A binder for this site on a nucleotidyltransferase from Ignavibacteriota faced a mixed chemical problem: covering exposed leucines and phenylalanines while accommodating the aspartates, arginine and polar strand backbone around them.

Target sequence: MAEIPDNVKNIIEKLISKLEINQIRIDKAILFGSYAEGKYDEWSDIDLALVSKDFSGSRFYDNLKVLDAALDIDSGISPMTYLPDDFTPDNLFVRDILRKGIQIR

Starting minibinder, 70 residues: SELERAVLRAAPQVRQAQKQLAFFEAELAAGNDGVGDDIRRMAEEVRVVRAYLAELERLLERERRRRGRR

Folding the sequences together gives this model.
Amino acid sequence: MAEIPDNVKNIIEKLISKLEINQIRIDKAILFGSYAEGKYDEWSDIDLALVSKDFSGSRFYDNLKVLDAALDIDSGISPMTYLPDDFTPDNLFVRDILRKGIQIR
Amino acid sequence: SELERAVLRAAPQVRQAQKQLAFFEAELAAGNDGVGDDIRRMAEEVRVVRAYLAELERLLERERRRRGRR
Repeated sequence: MAEIPDNVKNIIEKLISKLEINQIRIDKAILFGSYAEGKYDEWSDIDLALVSKDFSGSRFYDNLKVLDAALDIDSGISPMTYLPDDFTPDNLFVRDILRKGIQIR
Repeated sequence: SELERAVLRAAPQVRQAQKQLAFFEAELAAGNDGVGDDIRRMAEEVRVVRAYLAELERLLERERRRRGRR
């Protein structure tokens, strides 16, 4: 149902598969930002919220682990990692993602 | 090079942190006074990721000068 480029959907699915091979099970993956809002161009980041109980809880470390997995997939992936307990509407940024995002997983 | 790849990986982190900071700053400007802790936290994250990227860029420049042979 999402109106996102097949290329972007493939990029996200490859990333999820690679993370799961590396023992990071993805509970939710939500595309947000310019791609979710239909306001993207060739330079737009792929803004991706990733929720996993297997993340450490250190955003810096967890984001770098995701970017390591993305190494040869696409340089435009811009992750935001969350533990499930942190991915709730109490956080206004998360609430905006939940309202406007396109759920991929 | 590996340093070039590391810079490419770090740059999206800076942009994402800046976007999140800007989001909370806009919430404050719109009257949501409860976002002060979020702003402080995201400002610190921006500083940390910028410092990481700056260090990678410094190392990359040093590598390029060494390989360039003047």

Every structure and binding effect described here was computed rather than measured. Each design added substitutions to the parent sequence, meaning the best binder so far. Substituted residues belong to the binder, and their contact partners to the target.

## Design 1: Gln20Tyr, Phe23Gln

In binder helix 1, Gln20 rested against target Met80 and Phe93, and Phe23 against Leu92, Phe93 and Asp96. With Gln20Tyr and Phe23Gln, predicted affinity fell sharply. No reliable binding pose emerged, so crowding at position 20 and lost aromatic packing at 23 remained only possible causes.

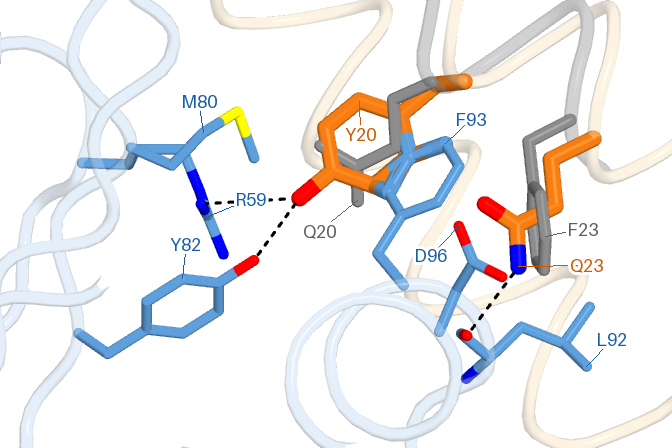
Gln20Tyr and Phe23Gln, with old side chains gray, new ones orange, and target residues including Met80 and Phe93 blue. Dashes in these pictures mark polar contacts in a single prediction; only those that persist from model to model count as bonds in the text.

## Design 2: Phe24Tyr, Glu27Gln

Further along helix 1, Phe24 touched target Phe93, while Glu27 grazed Leu92. The binder with Phe24Tyr and Glu27Gln was predicted to match the parent sequence, which was retained. Tyr24 traded Phe93 packing for a hydrogen bond to Asn91, perhaps an even exchange, and Gln27 stayed peripheral.

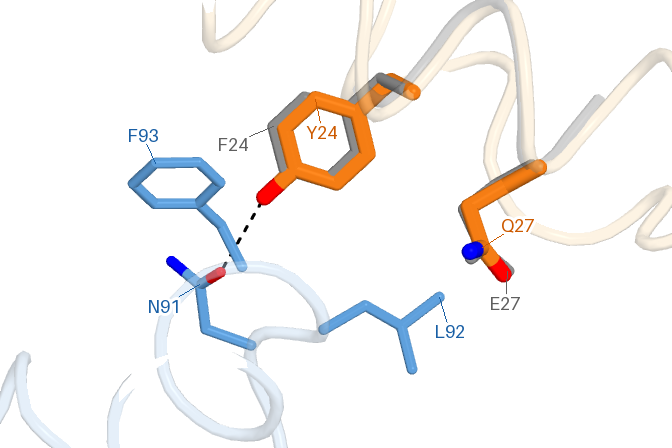
Phe24Tyr and Glu27Gln beside target Asn91, Leu92 and Phe93.

## Design 3: Gln13Leu, Arg15Gln, Gln20Asp, Phe24Ser

Gln13 contacted target Asn63 and Leu64, Arg15 paired with Asp45, and Gln20 and Phe24 shared Phe93. These four helix 1 substitutions were flagged for a large predicted affinity loss. The binder could not be placed reliably, leaving no contacts to explain the result.

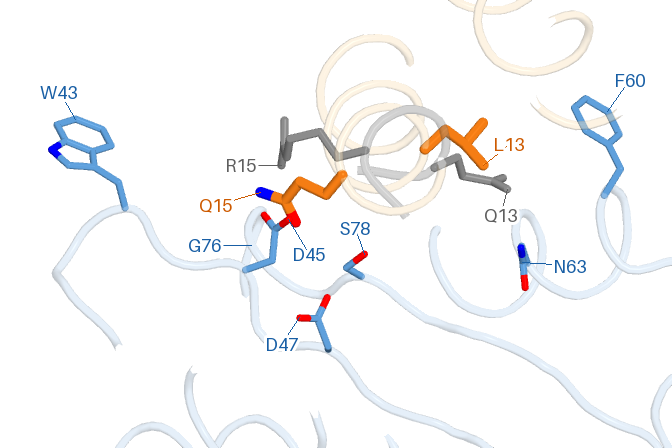
Gln13Leu and Arg15Gln, overlaid on the earlier pose, near target Asp45, Phe60 and Asn63.

## Design 4: Arg5Glu, Gln16Asp, Gln20Ala, Val35Trp

Arg5 paired with target Asp72, Gln16 hydrogen-bonded to Asp47 and Ser78, Gln20 met Met80 and Phe93, and loop residue Val35 brushed Leu92. Versus the parent sequence, this variant was predicted to bind far more weakly. Its pose was uncertain, though two new carboxylates facing aspartates could have caused repulsion.

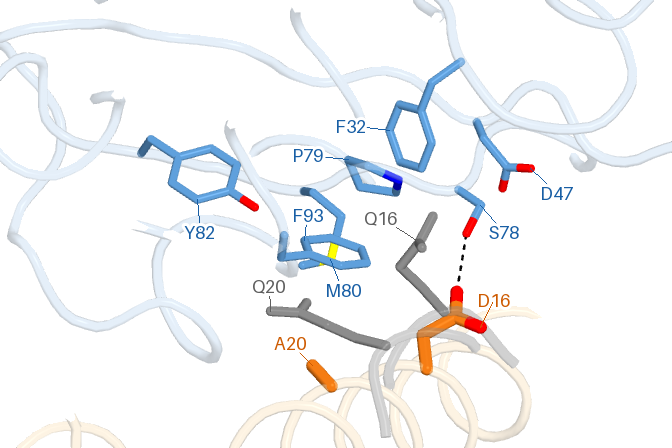
Gln16Asp and Gln20Ala near target Asp47, Ser78, Met80 and Phe93.

## Design 5: Arg9Lys, Gln16Asn

Arg9 lay across target Leu67 and Leu71 and formed a salt bridge with Asp68, while Gln16 bonded to Asp47 and Ser78. Through Arg9Lys and Gln16Asn, predicted affinity rose, and this design became the parent sequence.

Lys9 kept arginine's contacts. Asn16 gave up Asp47, still engaged Ser78 and Met80, and bonded to the backbone of Pro79 instead of that of Ser78. Binder Arg5 also gained a hydrogen bond to the Asp68 backbone. The shorter amide may have fitted the strand better, but neither substitution was tested alone.

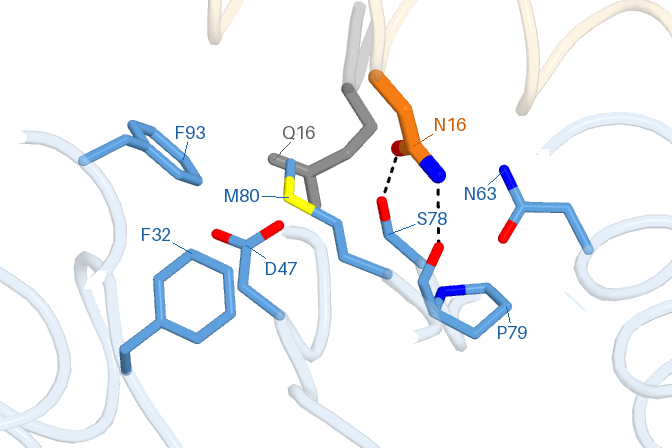
Gln16Asn beside target Ser78, Pro79 and Met80.

## Design 6: Leu8Ala, Lys9Gln, Asn16Thr, Asn32Ser

Leu8 touched target Leu71, Lys9 paired with Asp68, Asn16 bonded to the strand, and loop residue Asn32 skimmed Leu92. The binder with these substitutions was a weaker predicted hit than the parent sequence. Ala8 lost contact, Gln9 offered only a hydrogen bond to Asp68, Thr16 missed Pro79, and binder Arg5 lost its Asp72 salt bridge. Several losses probably added up.

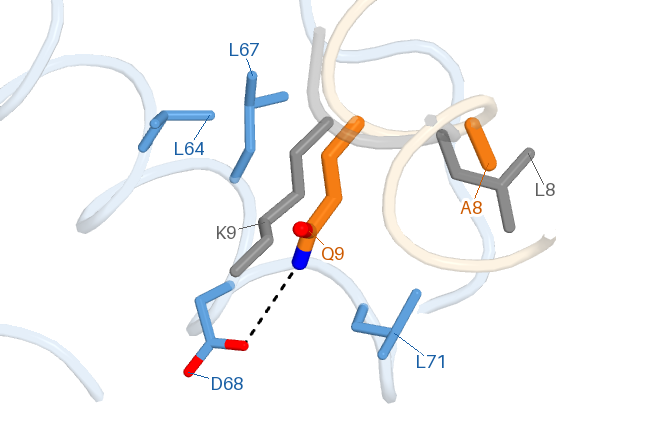
Lys9Gln and Leu8Ala near target Leu67, Asp68 and Leu71.

## Design 7: Leu8Met, Lys9His

Leu8 and Lys9 both leaned on target Leu71, with the lysine also pairing with Asp68. Leu8Met and Lys9His were flagged for a predicted affinity loss. Met8 scarcely reached Leu71, and His9 added Leu64 but lacked the salt bridge. Binder Arg5 also lost its backbone hydrogen bond. The added packing apparently did not compensate.

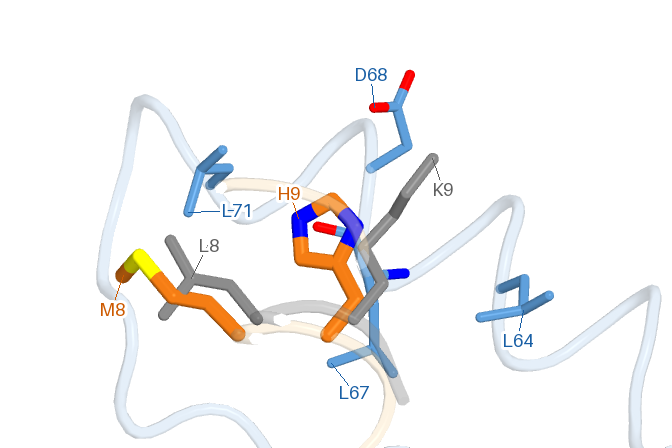
Lys9His and Leu8Met near target Leu64, Asp68 and Leu71.

## Design 8: Gln13Leu, Asn16Phe

Gln13 hydrogen-bonded to target Asn63 and the Phe60 backbone, and Asn16 to Ser78 and the Pro79 backbone. Against the parent sequence, the Gln13Leu and Asn16Phe variant was computed to be the weaker binder. Both positions exchanged hydrogen bonds for packing: Leu13 against Phe60, Asn63, Leu64 and Leu67, and Phe16 against Leu67 and the strand. Covering the strand's polar groups without bonding to them may have been costly.

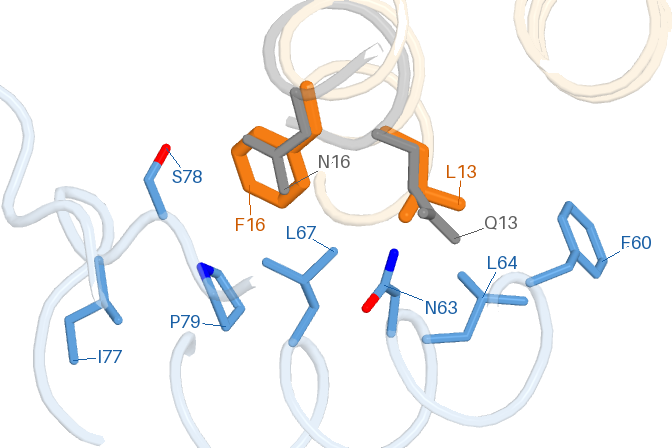
Gln13Leu and Asn16Phe near target Phe60, Leu67 and Ser78.

## Design 9: Asn16Met, Phe23Val

Asn16 held the target strand, while Phe23 covered Leu92, Phe93 and Asp96. With Asn16Met and Phe23Val, modelled affinity fell. The pose shifted, with Met16 touching Leu67 and Gly76 through Ser78, and Val23 touching Met80 and Phe93. New contacts around target Arg59 and Phe60 seemingly could not replace the strand hydrogen bonds and binder Arg5's hold on Asp68 and Leu71.

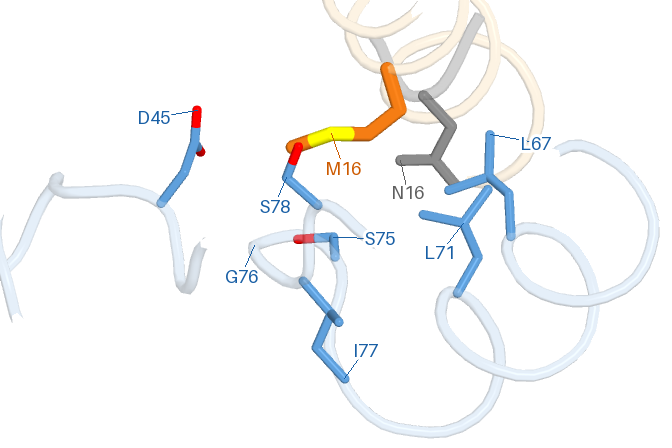
Asn16Met, with the old binder overlaid on the new pose, near target Leu67, Ile77 and Ser78.

## Design 10: Arg5His, Asn16Val, Lys19Ser, Glu27Val

Arg5 paired with target Asp68 and Asp72, and Lys19 with Asp45 and Asp47. Asn16 bonded to the strand, and Glu27 grazed Leu92. The binder with all four substitutions was a far weaker predicted hit. His5 and Ser19 made no lasting contact, and Val16 merely touched Ser78 and Met80. Losing salt bridges at both acidic patches probably contributed.

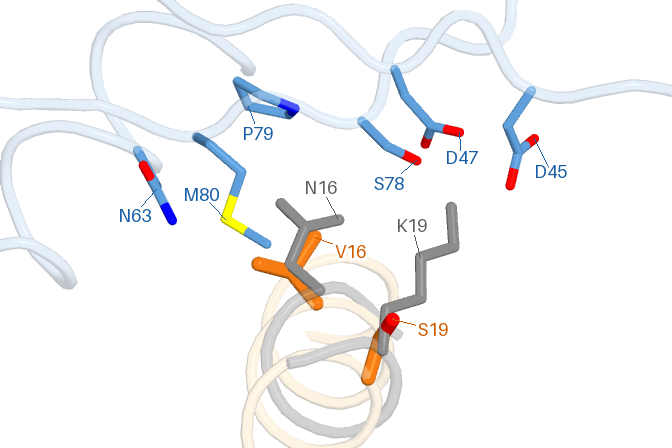
Asn16Val and Lys19Ser near target Asp45, Asp47 and Ser78.

## Design 11: Arg5Tyr, Asn32Ile

Arg5 engaged target Asp68, Leu71 and Asp72, whereas Asn32 hardly reached Leu92. Arg5Tyr and Asn32Ile were flagged for a computed drop in affinity. The binder adopted a different pose, with Tyr5 disengaged and Ile32 against Asn91, suggesting that arginine had helped anchor the helix.

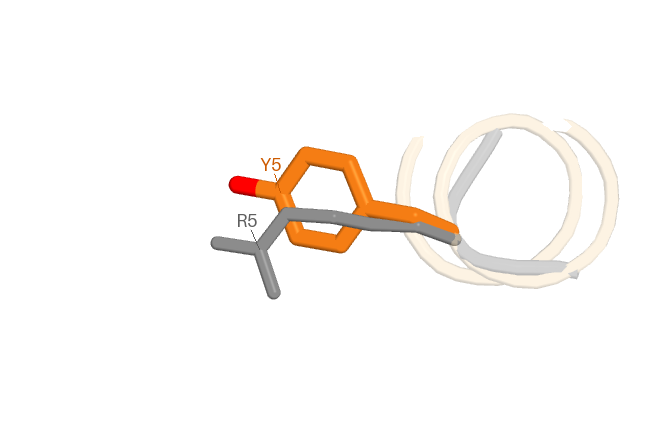
Arg5Tyr, with the old binder overlaid on the new pose and no target residue close enough to draw.

## Design 12: Lys9Ile, Gln20Asp

Lys9 paired with target Asp68, and Gln20 lay against Met80 and Phe93. Versus the parent sequence, the Lys9Ile and Gln20Asp variant was expected to bind far more weakly. Ile9 gained Leu64 but lost Leu71 and the salt bridge, Asp20 paired with Arg59 but left Met80, and binder Gln13 lost Leu67. These shorter side chains may have fitted poorly despite the new charge pair.

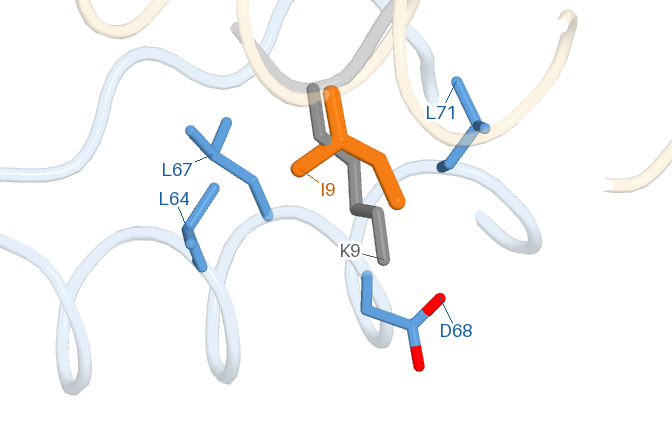
Lys9Ile near target Leu64, Leu67, Asp68 and Leu71.

## Design 13: Gln20Met, Phe24Ala

Gln20 and Phe24 both contacted target Phe93. With Gln20Met and Phe24Ala, predicted affinity dropped steeply. Met20 preserved glutamine's packing, while Ala24 no longer reached the target. The missing ring was a plausible cause, outweighing contacts gained elsewhere, but its effect was not isolated.

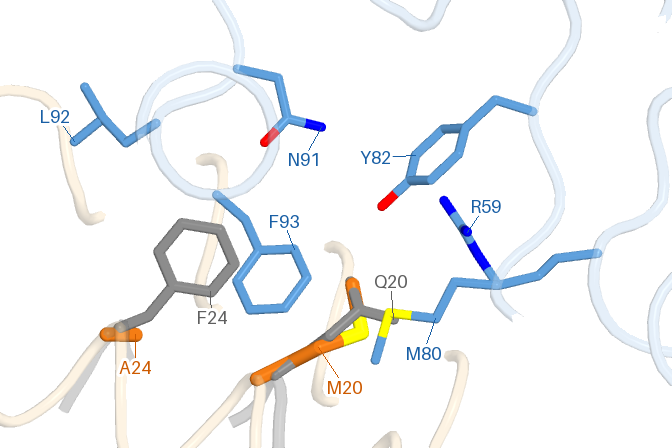
Gln20Met and Phe24Ala near target Met80, Leu92 and Phe93.

## Design 14: Arg15Asn, Lys19Tyr

Arg15 paired with target Asp45, and Lys19 with Asp45 and Asp47. The binder with Arg15Asn and Lys19Tyr was a weaker modelled hit. Asn15 lost contact, and Tyr19 settled against target Phe32, Met80 and Phe93. That packing probably failed to repay the lost salt bridges.

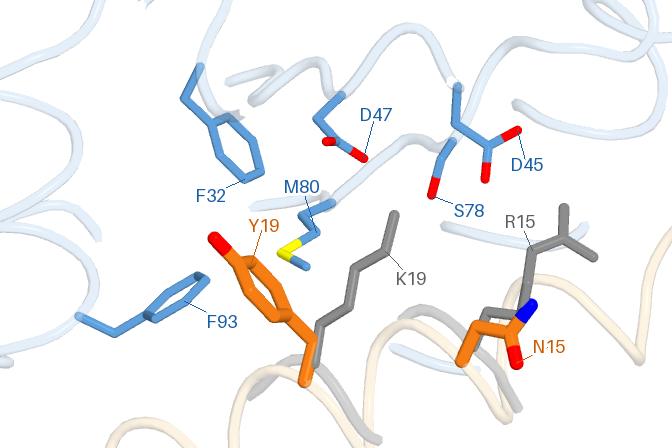
Lys19Tyr and Arg15Asn near target Phe32, Asp45 and Asp47.

## Design 15: Gln13Leu, Gln20Glu

Gln13 hydrogen-bonded to target Asn63 and the Phe60 backbone, while Gln20 touched Met80 and Phe93. Gln13Leu and Gln20Glu were flagged for a predicted affinity gain, and both entered the parent sequence.

Leu13 nestled among Phe60, Asn63, Leu64 and Leu67, a largely hydrophobic patch. Glu20 paired with Arg59 and kept Phe93. Asp20 had made the same contacts in design 12, so glutamate's extra reach or the different accompanying substitution may explain the contrast. Leu13's presence here also pointed to Phe16 as the likelier liability in design 8.

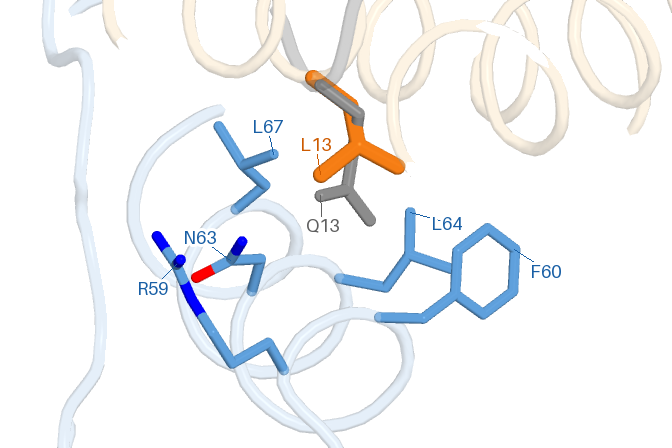
Gln13Leu near target Phe60, Asn63, Leu64 and Leu67.

## Design 16: Lys9Met, Pro12Thr, Glu63Asp, Arg70Gln

Lys9 paired with target Asp68 and, like Pro12, touched Leu67. Binder Glu63 in helix 2 and terminal Arg70 had no stable partners. Versus the parent sequence, this variant was predicted to be the stronger binder, and it was kept.

Met9 gave up the salt bridge but spanned Leu64, Leu67, Asp68 and Leu71, while binder Leu8 left Leu71. Thr12 added Ser78, and the other two positions stayed out of contact. Methionine's flexible packing or the removal of a helix-straining proline could have helped, but their effects were not separated.

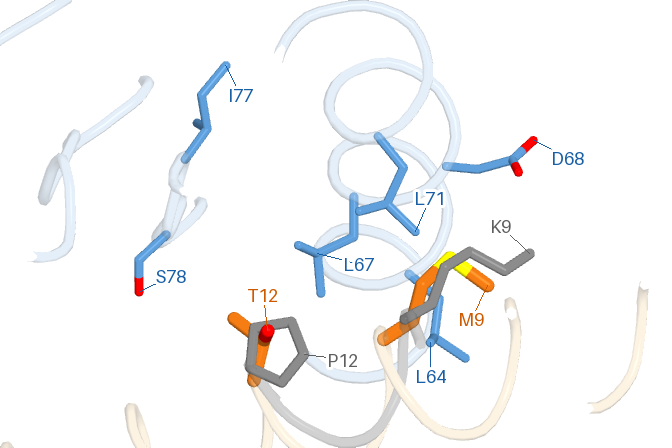
Lys9Met and Pro12Thr near target Leu64, Leu67, Leu71 and Ser78.

## What the predictions favored

Design 16 was best overall, with far better predicted binding than the start. It carried Arg9Met, Pro12Thr, Gln13Leu, Gln16Asn, Gln20Glu, Glu63Asp and Arg70Gln.

Final sequence: SELERAVLMAATLVRNAQKELAFFEAELAAGNDGVGDDIRRMAEEVRVVRAYLAELERLLERDRRRRGRQ

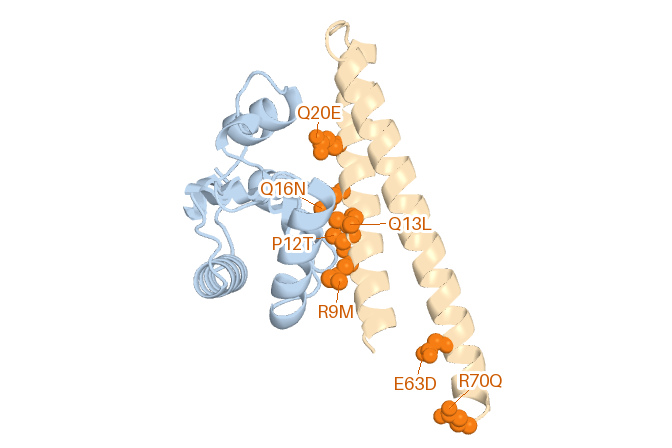
The final complex, with the target pale blue, the binder pale orange, and side chains that differ from the start as orange spheres.

The predictions favored a binder whose first helix matched each target patch in turn. Positive side chains at binder positions 5, 15 and 19 met the aspartates, and glutamate at 20 joined binder Glu45 in pairing with target Arg59. Methionine at 9 and leucine at 13 covered the leucine-rich helix, alongside threonine at 12, while a short amide at 16 hydrogen-bonded to the strand. Aromatic rings at 23 and 24 met the region around target Phe93, with tyrosine tolerated at 24. From helix 2, binder Val49 and Tyr52 covered target Phe60.

The predictions disfavored designs that removed those positive charges, put a hydrophobic residue at 16, or replaced either ring with a smaller side chain. Because substitutions always came in groups, these preferences were best supported in the combinations tried.